# Mutations in a minibinder against a DUF2845 domain-containing protein

The target was a DUF2845 domain-containing protein from Rhodanobacteraceae. Its site was an arginine-rich patch of β-strands and adjoining loops.

Target sequence: MMWPRTLLSLILLVAAGNAAALRCDNRVLNPGDSDARTRALCGAPYWIDGYVDTEITGAGHALEMQRDVPIDIWYYNFGPRRLLVQLVFRAGVLVHENTLGYGVETIGDDCNPQMPYTGMSVGELVAHCGEPAARRVNNGYVGRRPAAGVEQWRALREEEWTYDFGAGHLPRRLRLRDGRIHAVDTLTR

Starting 67-residue binder: MIEYDPKDAKEVIKIAVKLLRELGDDGLNWITFEYEDPETGKVYMAEVEIIRDDDGKSYKLKLEPLD

Co-folded model of the target and the binder:
């Protein structure tokens, strides 16, 4: 009698690092939590960013279908002795929790012309410097065709933010990509 | 119909090539972005298709005005 060949389960136990369930205040957040539940537990974020991922199937055919998936990114500050928290929601469901640098006592009260640097998260930028004096969003996408009739498009996520530091300081123009500072330019008068 | 200056087409392709290099994703087939003609202030949605064959990469361009 011959036993059936068992497919070797190469299911890597990616022991997914659920190693630290991130907290907002004293409440534990878990992947799979809704954005509504998160807001009920943690209050309003100090900054929200977002974009849309798109998949098209049957492209160019009568049964062409488009599926849009909203991605929302929420930022939380719990004071200067705790880390800033970034939460990423896909279609209203929490999928990522990240920490950034230390938080602040008051949003936007800890800024100077040298604060912005390449690689800095928009969450840290807003926590220290608040809203920019001017903001321009470049609406772009990148696309792939992984198979015939299938297209996958994602936002390019590129913005320009201008901060004005008043008399005695030149303004800064920041180029952001994917929620991070990509370049810092000092404007001339 | 082509509603753009050839100089704009050259600049758009240069931007697209730079983006492709910076993103590091050699599997991309399209890059789209907003382009403003610096002389006229007209804004376009640029779409650049990346075509890969045995001889290398080539690019096809569409510019659609944003009104």
């Amino acid at each position: 009698m011959m036993w059936p060949r068992t497919l070797l389960s190469l299911i890597l136990l990616v022991a997914a690092g659920n190693a630290a369930a991130l907290r907002c205040d004293n409440r534990v957040l878990n992947p799979g939590d809704s954005d509504a539940r998160t807001r009920a537990l943690c209050g309003a974020p100090y900054w929200i960013d977002g974009y849309v991922d798109t998949e098209i199937t049957g492209a160019g055919h009568a049964l062409e279908m488009q599926r849009d998936v909203p991605i929302d990114i929420w930022y939380y500050n719990f004071g200067p002795r705790r880390l800033l928290v970034q939460l990423v929601f896909r279609a209203g469901v929490l999928v990522h929790e990240n920490t950034l640098g230390y938080g602040v006592e008051t949003i936007g009260d800890d800024c100077n012309p040298q604060m912005p640097y390449t690689g800095m998260s928009v969450g840290e930028l807003v926590a220290h410097c608040g809203e920019p004096a001017a903001r321009r969003v470049n609406n772009g996408y990148v696309g792939r065709r992984p198979a015939a009739g299938v297209e996958q498009w994602r936002a390019l996520r590129e913005e320009e933010w201008t901060y004005d530091f008043g008399a005695g300081h030149l303004p800064r123009r920041l180029r952001l990509r994917d929620g991070r500072i990509h370049a810092v330019d000092t404007l001339t008068r | 119909m082509i509603e753009y200056d050839p100089k704009d087409a050259k600049e758009v392709i240069k931007i697209a090539v730079k983006l492709l290099r910076e993103l590091g994703d050699d599997g991309l087939n399209w890059i789209t972005f907003e382009y403003e003609d610096p002389e006229t202030g007209k804004v376009y949605m640029a779409e650049v298709e990346i075509i890969r064959d045995d001889d290398g990469k080539s690019y096809k361009l569409k510019l659609e005005p944003l009104d």

Nothing was measured in the laboratory: all structures and effects on binding were computed.

Initially, the binder's first strand paired with the target backbone at Y141 and G143, while its first helix faced target L156, E158 and R177. Residues numbered above 100 always belong to the target, and the rest to the binder. Each trial mutated the best design so far, the incumbent, and was compared with it.

## Trial 1: E22->R, E34->D and E47->R

With E22->R, E34->D and E47->R, the design was expected to be a weaker binder. Helix position 22 exchanged its salt bridge with target R177 for one with E158, placing a positive charge near R175 and R177. On the second strand, R47 lay near target R145. Repulsion may have contributed, although first-strand position 34 also changed, trading a hydrogen bond to N139 for a backbone one to N138.

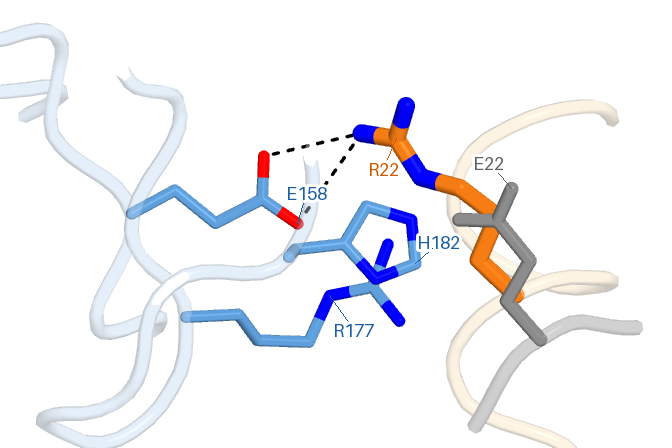
E22->R near target E158, R177 and H182, with the old side chain gray, the new one orange and target residues blue. Throughout, dashed lines are the polar contacts of just the one model drawn; the discussion ignores those that don't recur across predictions.

## Trial 2: E22->Q and W30->F

The pair E22->Q and W30->F was inferior by the score. Neutral Q22 hydrogen-bonded to target R177 but could not form a salt bridge. On the first strand, F30 kept the backbone pairing with G143, yet its smaller ring no longer reached R144 or E151. Either loss could have mattered.

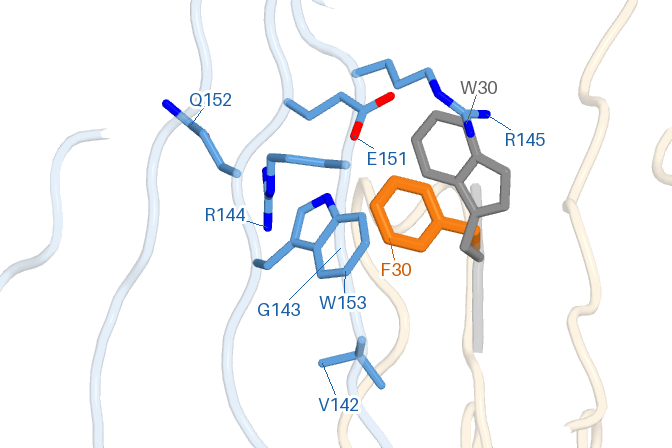
W30->F with target V142 to R145 and E151 to W153.

## Trial 3: E34->I and M45->R

The modelled interaction became weaker after E34->I and M45->R. Nonpolar I34 only grazed target N139, giving up glutamate's hydrogen bond. Second-strand M45 had brushed the same residue, whereas R45 found no lasting partner. Binder L19 settled against L156, apparently without compensating.

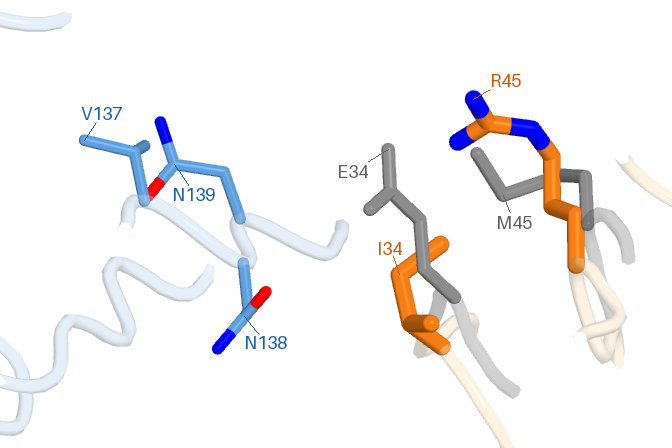
E34->I and M45->R beside target V137, N138 and N139.

## Trial 4: W30->N and E34->L

Combining W30->N with E34->L gave a design expected to be a far weaker binder. It could not be placed reliably on the target. W30 had rested against G143, R144, R145, E151 and W153, a surface that asparagine was probably too small to cover. Leucine also lacked the polar group that E34 had offered N139.

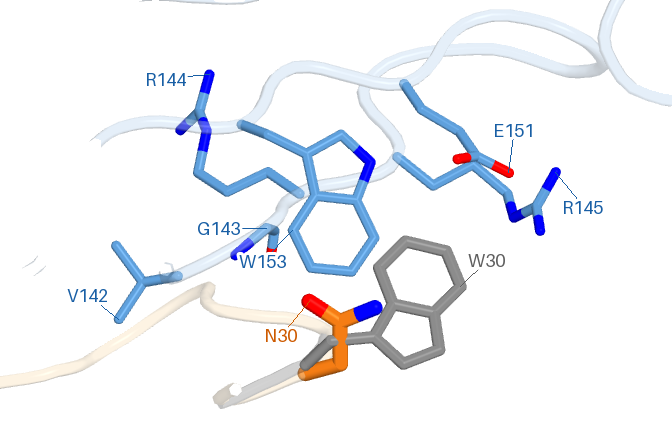
W30->N laid onto the earlier design's pose, with target V142 to R145, E151 and W153.

## Trial 5: L19->Y, N29->D and E36->A

By the score, the variant carrying L19->Y, N29->D and E36->A was inferior. On the helix, Y19 pressed against target L156, E158 and R177, which leucine had only skimmed. First-strand D29 retained asparagine's contacts with G143, R144 and R145, and position 36 had no steady partner before or after. These contacts did not explain the decline.

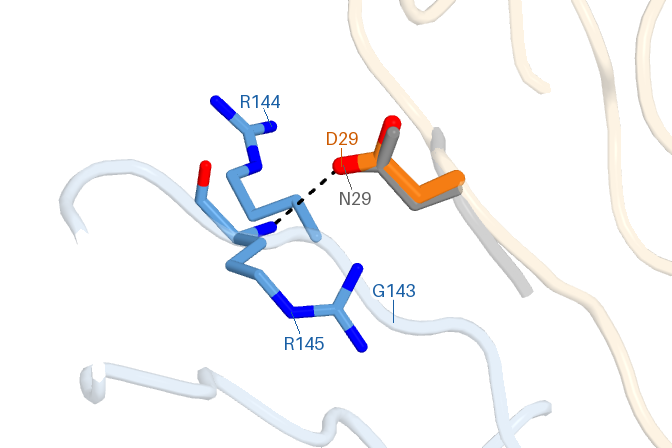
N29->D beside target G143, R144 and R145.

## Trial 6: E22->H, L23->N and E47->K

E22->H, L23->N and E47->K together made the modelled interaction much weaker. No dependable binding geometry emerged. The mutations removed the acid paired with target R177, put a polar group on the helix near hydrophobic V142 and L156, and reversed a charge near W153. Their effects could not be separated.

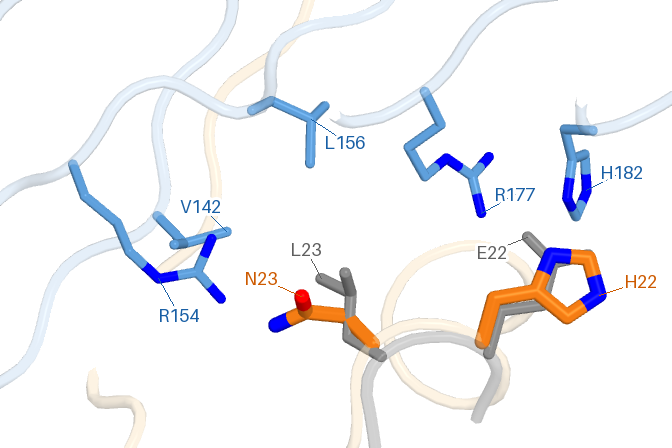
E22->H and L23->N laid onto the earlier design's pose, with target V142, R154, L156, R177 and H182.

## Trial 7: N29->E, F33->L and E36->M

The first-strand mutations N29->E, F33->L and E36->M proved far inferior by the score. E29 kept the backbone pairing and formed a salt bridge with target R145, though the hydrogen bond to that residue's backbone disappeared. L33 made only faint contact with G140 and L156, M36 had no stable partner, and binder L28 left R144. Such modest changes did not account for so large a drop.

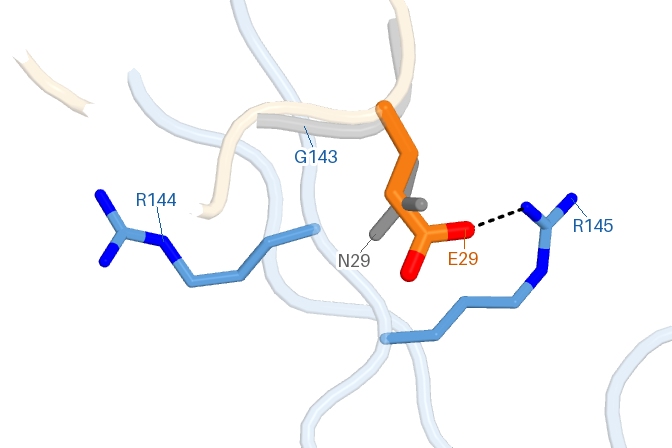
N29->E beside target G143, R144 and R145.

## Trial 8: L19->K

L19->K alone was expected to yield a stronger binder and became the incumbent. Where leucine had made only glancing contacts, lysine formed a salt bridge with target E158, which presumably outweighed its proximity to positive R177. Binder I31 also came to rest on L156, and E34 gained a backbone hydrogen bond to N138.

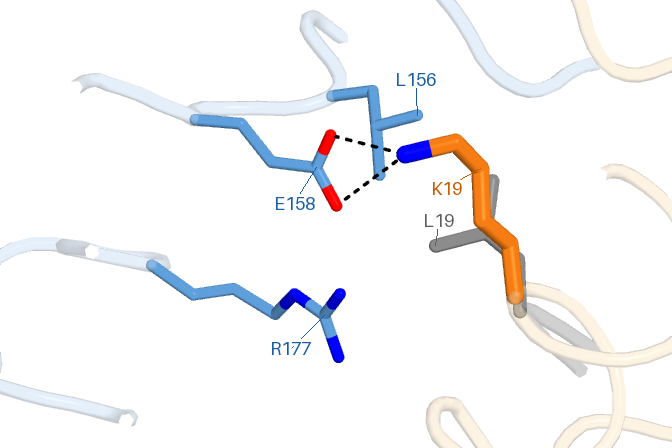
L19->K with target L156, E158 and R177.

## Trial 9: N29->E, E34->P and E49->D

With N29->E, E34->P and E49->D, the modelled interaction grew stronger, and all three were carried forward. E29 preserved asparagine's contacts, including the hydrogen bond to the backbone of target R145. P34 lay against N138 without glutamate's hydrogen bonds, and the shorter D49 on the second strand lost a salt bridge with R145. Binder loop residue D25 gained one with R154, which may have helped, but no single mutation could be credited.

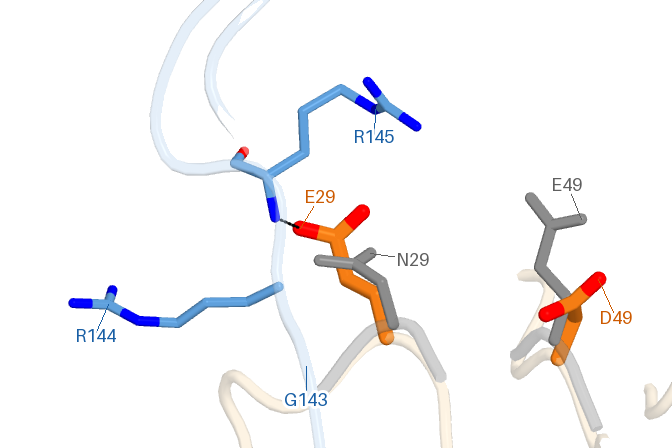
N29->E and E49->D near target G143, R144 and R145.

## Trial 10: W30->T

The single mutation W30->T left a design expected to be a much weaker binder. Its position on the target became uncertain. Threonine suits a β-strand but is much smaller than tryptophan, so the likely cause was lost packing against target G143, R144, E151 and W153.

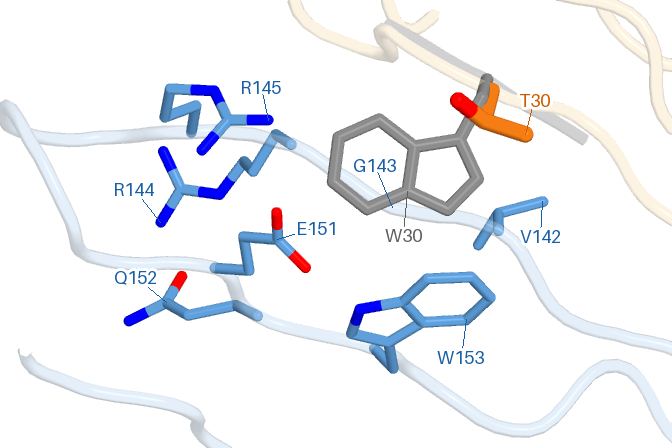
W30->T laid onto the earlier design's pose, with target V142 to R145 and E151 to W153.

## Trial 11: G27->S and E47->R

The variant with G27->S and E47->R was superior by the score and replaced the incumbent. In the loop, S27 brushed target R144 as glycine had. E47 had lacked a steady partner, and R47 sat near the similarly charged R145, so these contacts offered no explanation for the gain. E47->R had also appeared in trial 1, suggesting that context or accompanying mutations decided these outcomes.

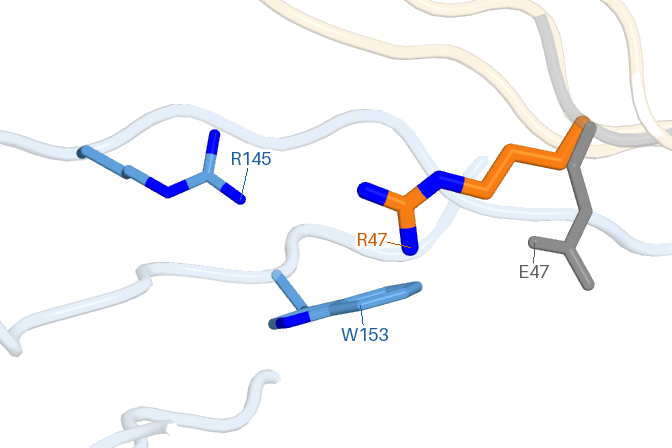
E47->R near target R145 and W153.

## Trial 12: L23->I, E29->K and P34->Y

Introducing L23->I, E29->K and P34->Y weakened the modelled interaction. I23 still leaned on target L156, and Y34 reached N139 as well as N138. In the incumbent, E29 had both a salt bridge with R145 and a hydrogen bond to its backbone. K29 lost both, and binder W30 lost contact with R145, making the charge reversal a plausible but unproven cause.

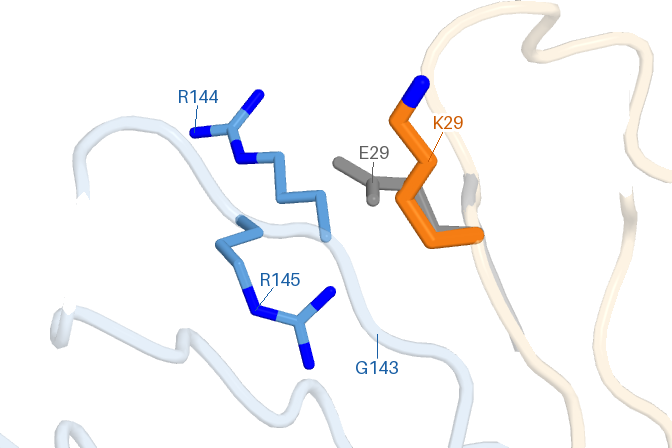
E29->K beside target G143, R144 and R145.

## Trial 13: F33->W

F33->W was about level with the incumbent by the score and was not retained. Both rings merely grazed target G140, so the added bulk apparently found nothing more to engage.

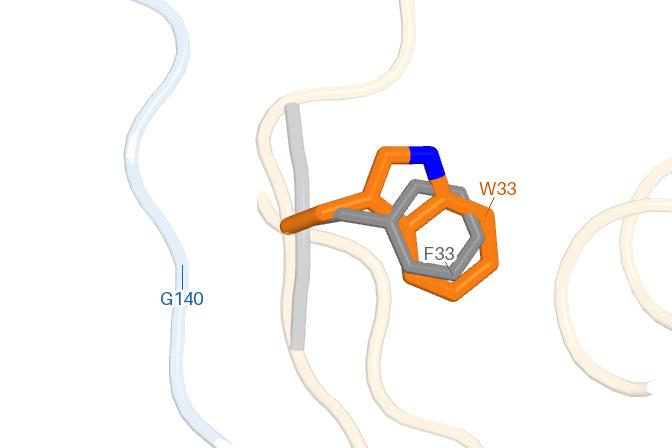
F33->W near target G140.

## Trial 14: I31->M and P34->T

A weaker binder was expected from I31->M with P34->T. On the first strand, branched I31 had contacted both target V142 and L156, whereas flexible M31 reached only V142. T34 added hydrogen bonds to N138, which seemingly did not offset the reduced hydrophobic contact or the loss of proline's rigidity.

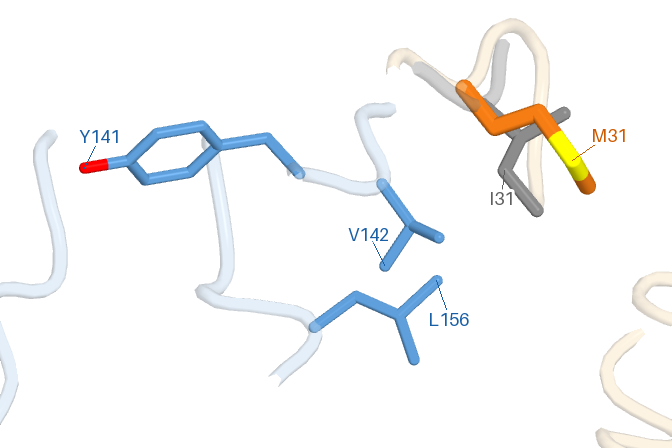
I31->M with target Y141, V142 and L156.

## Trial 15: E22->G, E29->N and P34->E

After E22->G, E29->N and P34->E, the modelled interaction was weaker. Glycine, a poor helix former, gave up the salt bridge with target R177 and the contact with H182. N29 lost the salt bridge with R145, and binder D25 lost its own with R154. E34 regained hydrogen bonds to N138 and N139, but the missing charge pairs probably counted for more.

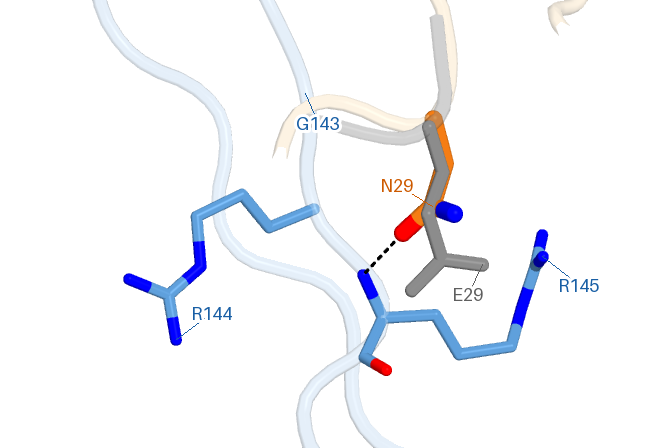
E29->N beside target G143, R144 and R145.

## The final design

The best design came from trial 11 and carried L19->K, G27->S, N29->E, E34->P, E47->R and E49->D. Its interface was predicted with confidence, and it was expected to be a far stronger binder than the starting design.

Final sequence: MIEYDPKDAKEVIKIAVKKLRELGDDSLEWITFPYEDPETGKVYMARVDIIRDDDGKSYKLKLEPLD

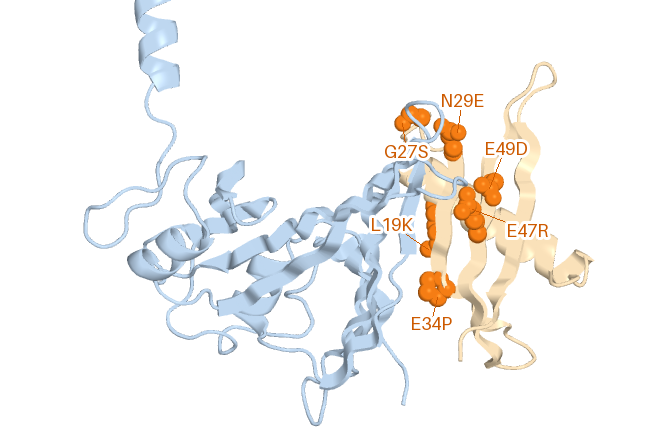
The final complex, with the target pale blue, the binder pale orange and side chains differing from the start as orange spheres.

## What the target wants from a binder

The predictions favored a strand paired through binder positions 29, 30 and 32 with the target backbone at Y141 and G143. Tryptophan at 30, covering G143 to R145, E151 and W153, was the clearest requirement. Hydrophobic L23, L28 and I31 complemented target V142 and L156.

Around this core, the predictions favored matched charges. Lysine at 19, facing target E158, was the only gain traced to a single mutation. Acids at 22, 25, 29 and 36 met R177, R154, R145 and R136, although none was tested alone. Position 33 tolerated either phenylalanine or tryptophan, and extra hydrogen bonds at 34 did not ensure a gain.

The predictions argued most strongly against small side chains at 30. Less certainly, they disfavored removing the acid at 22, placing lysine at 29, and giving up isoleucine's contact with L156 at 31.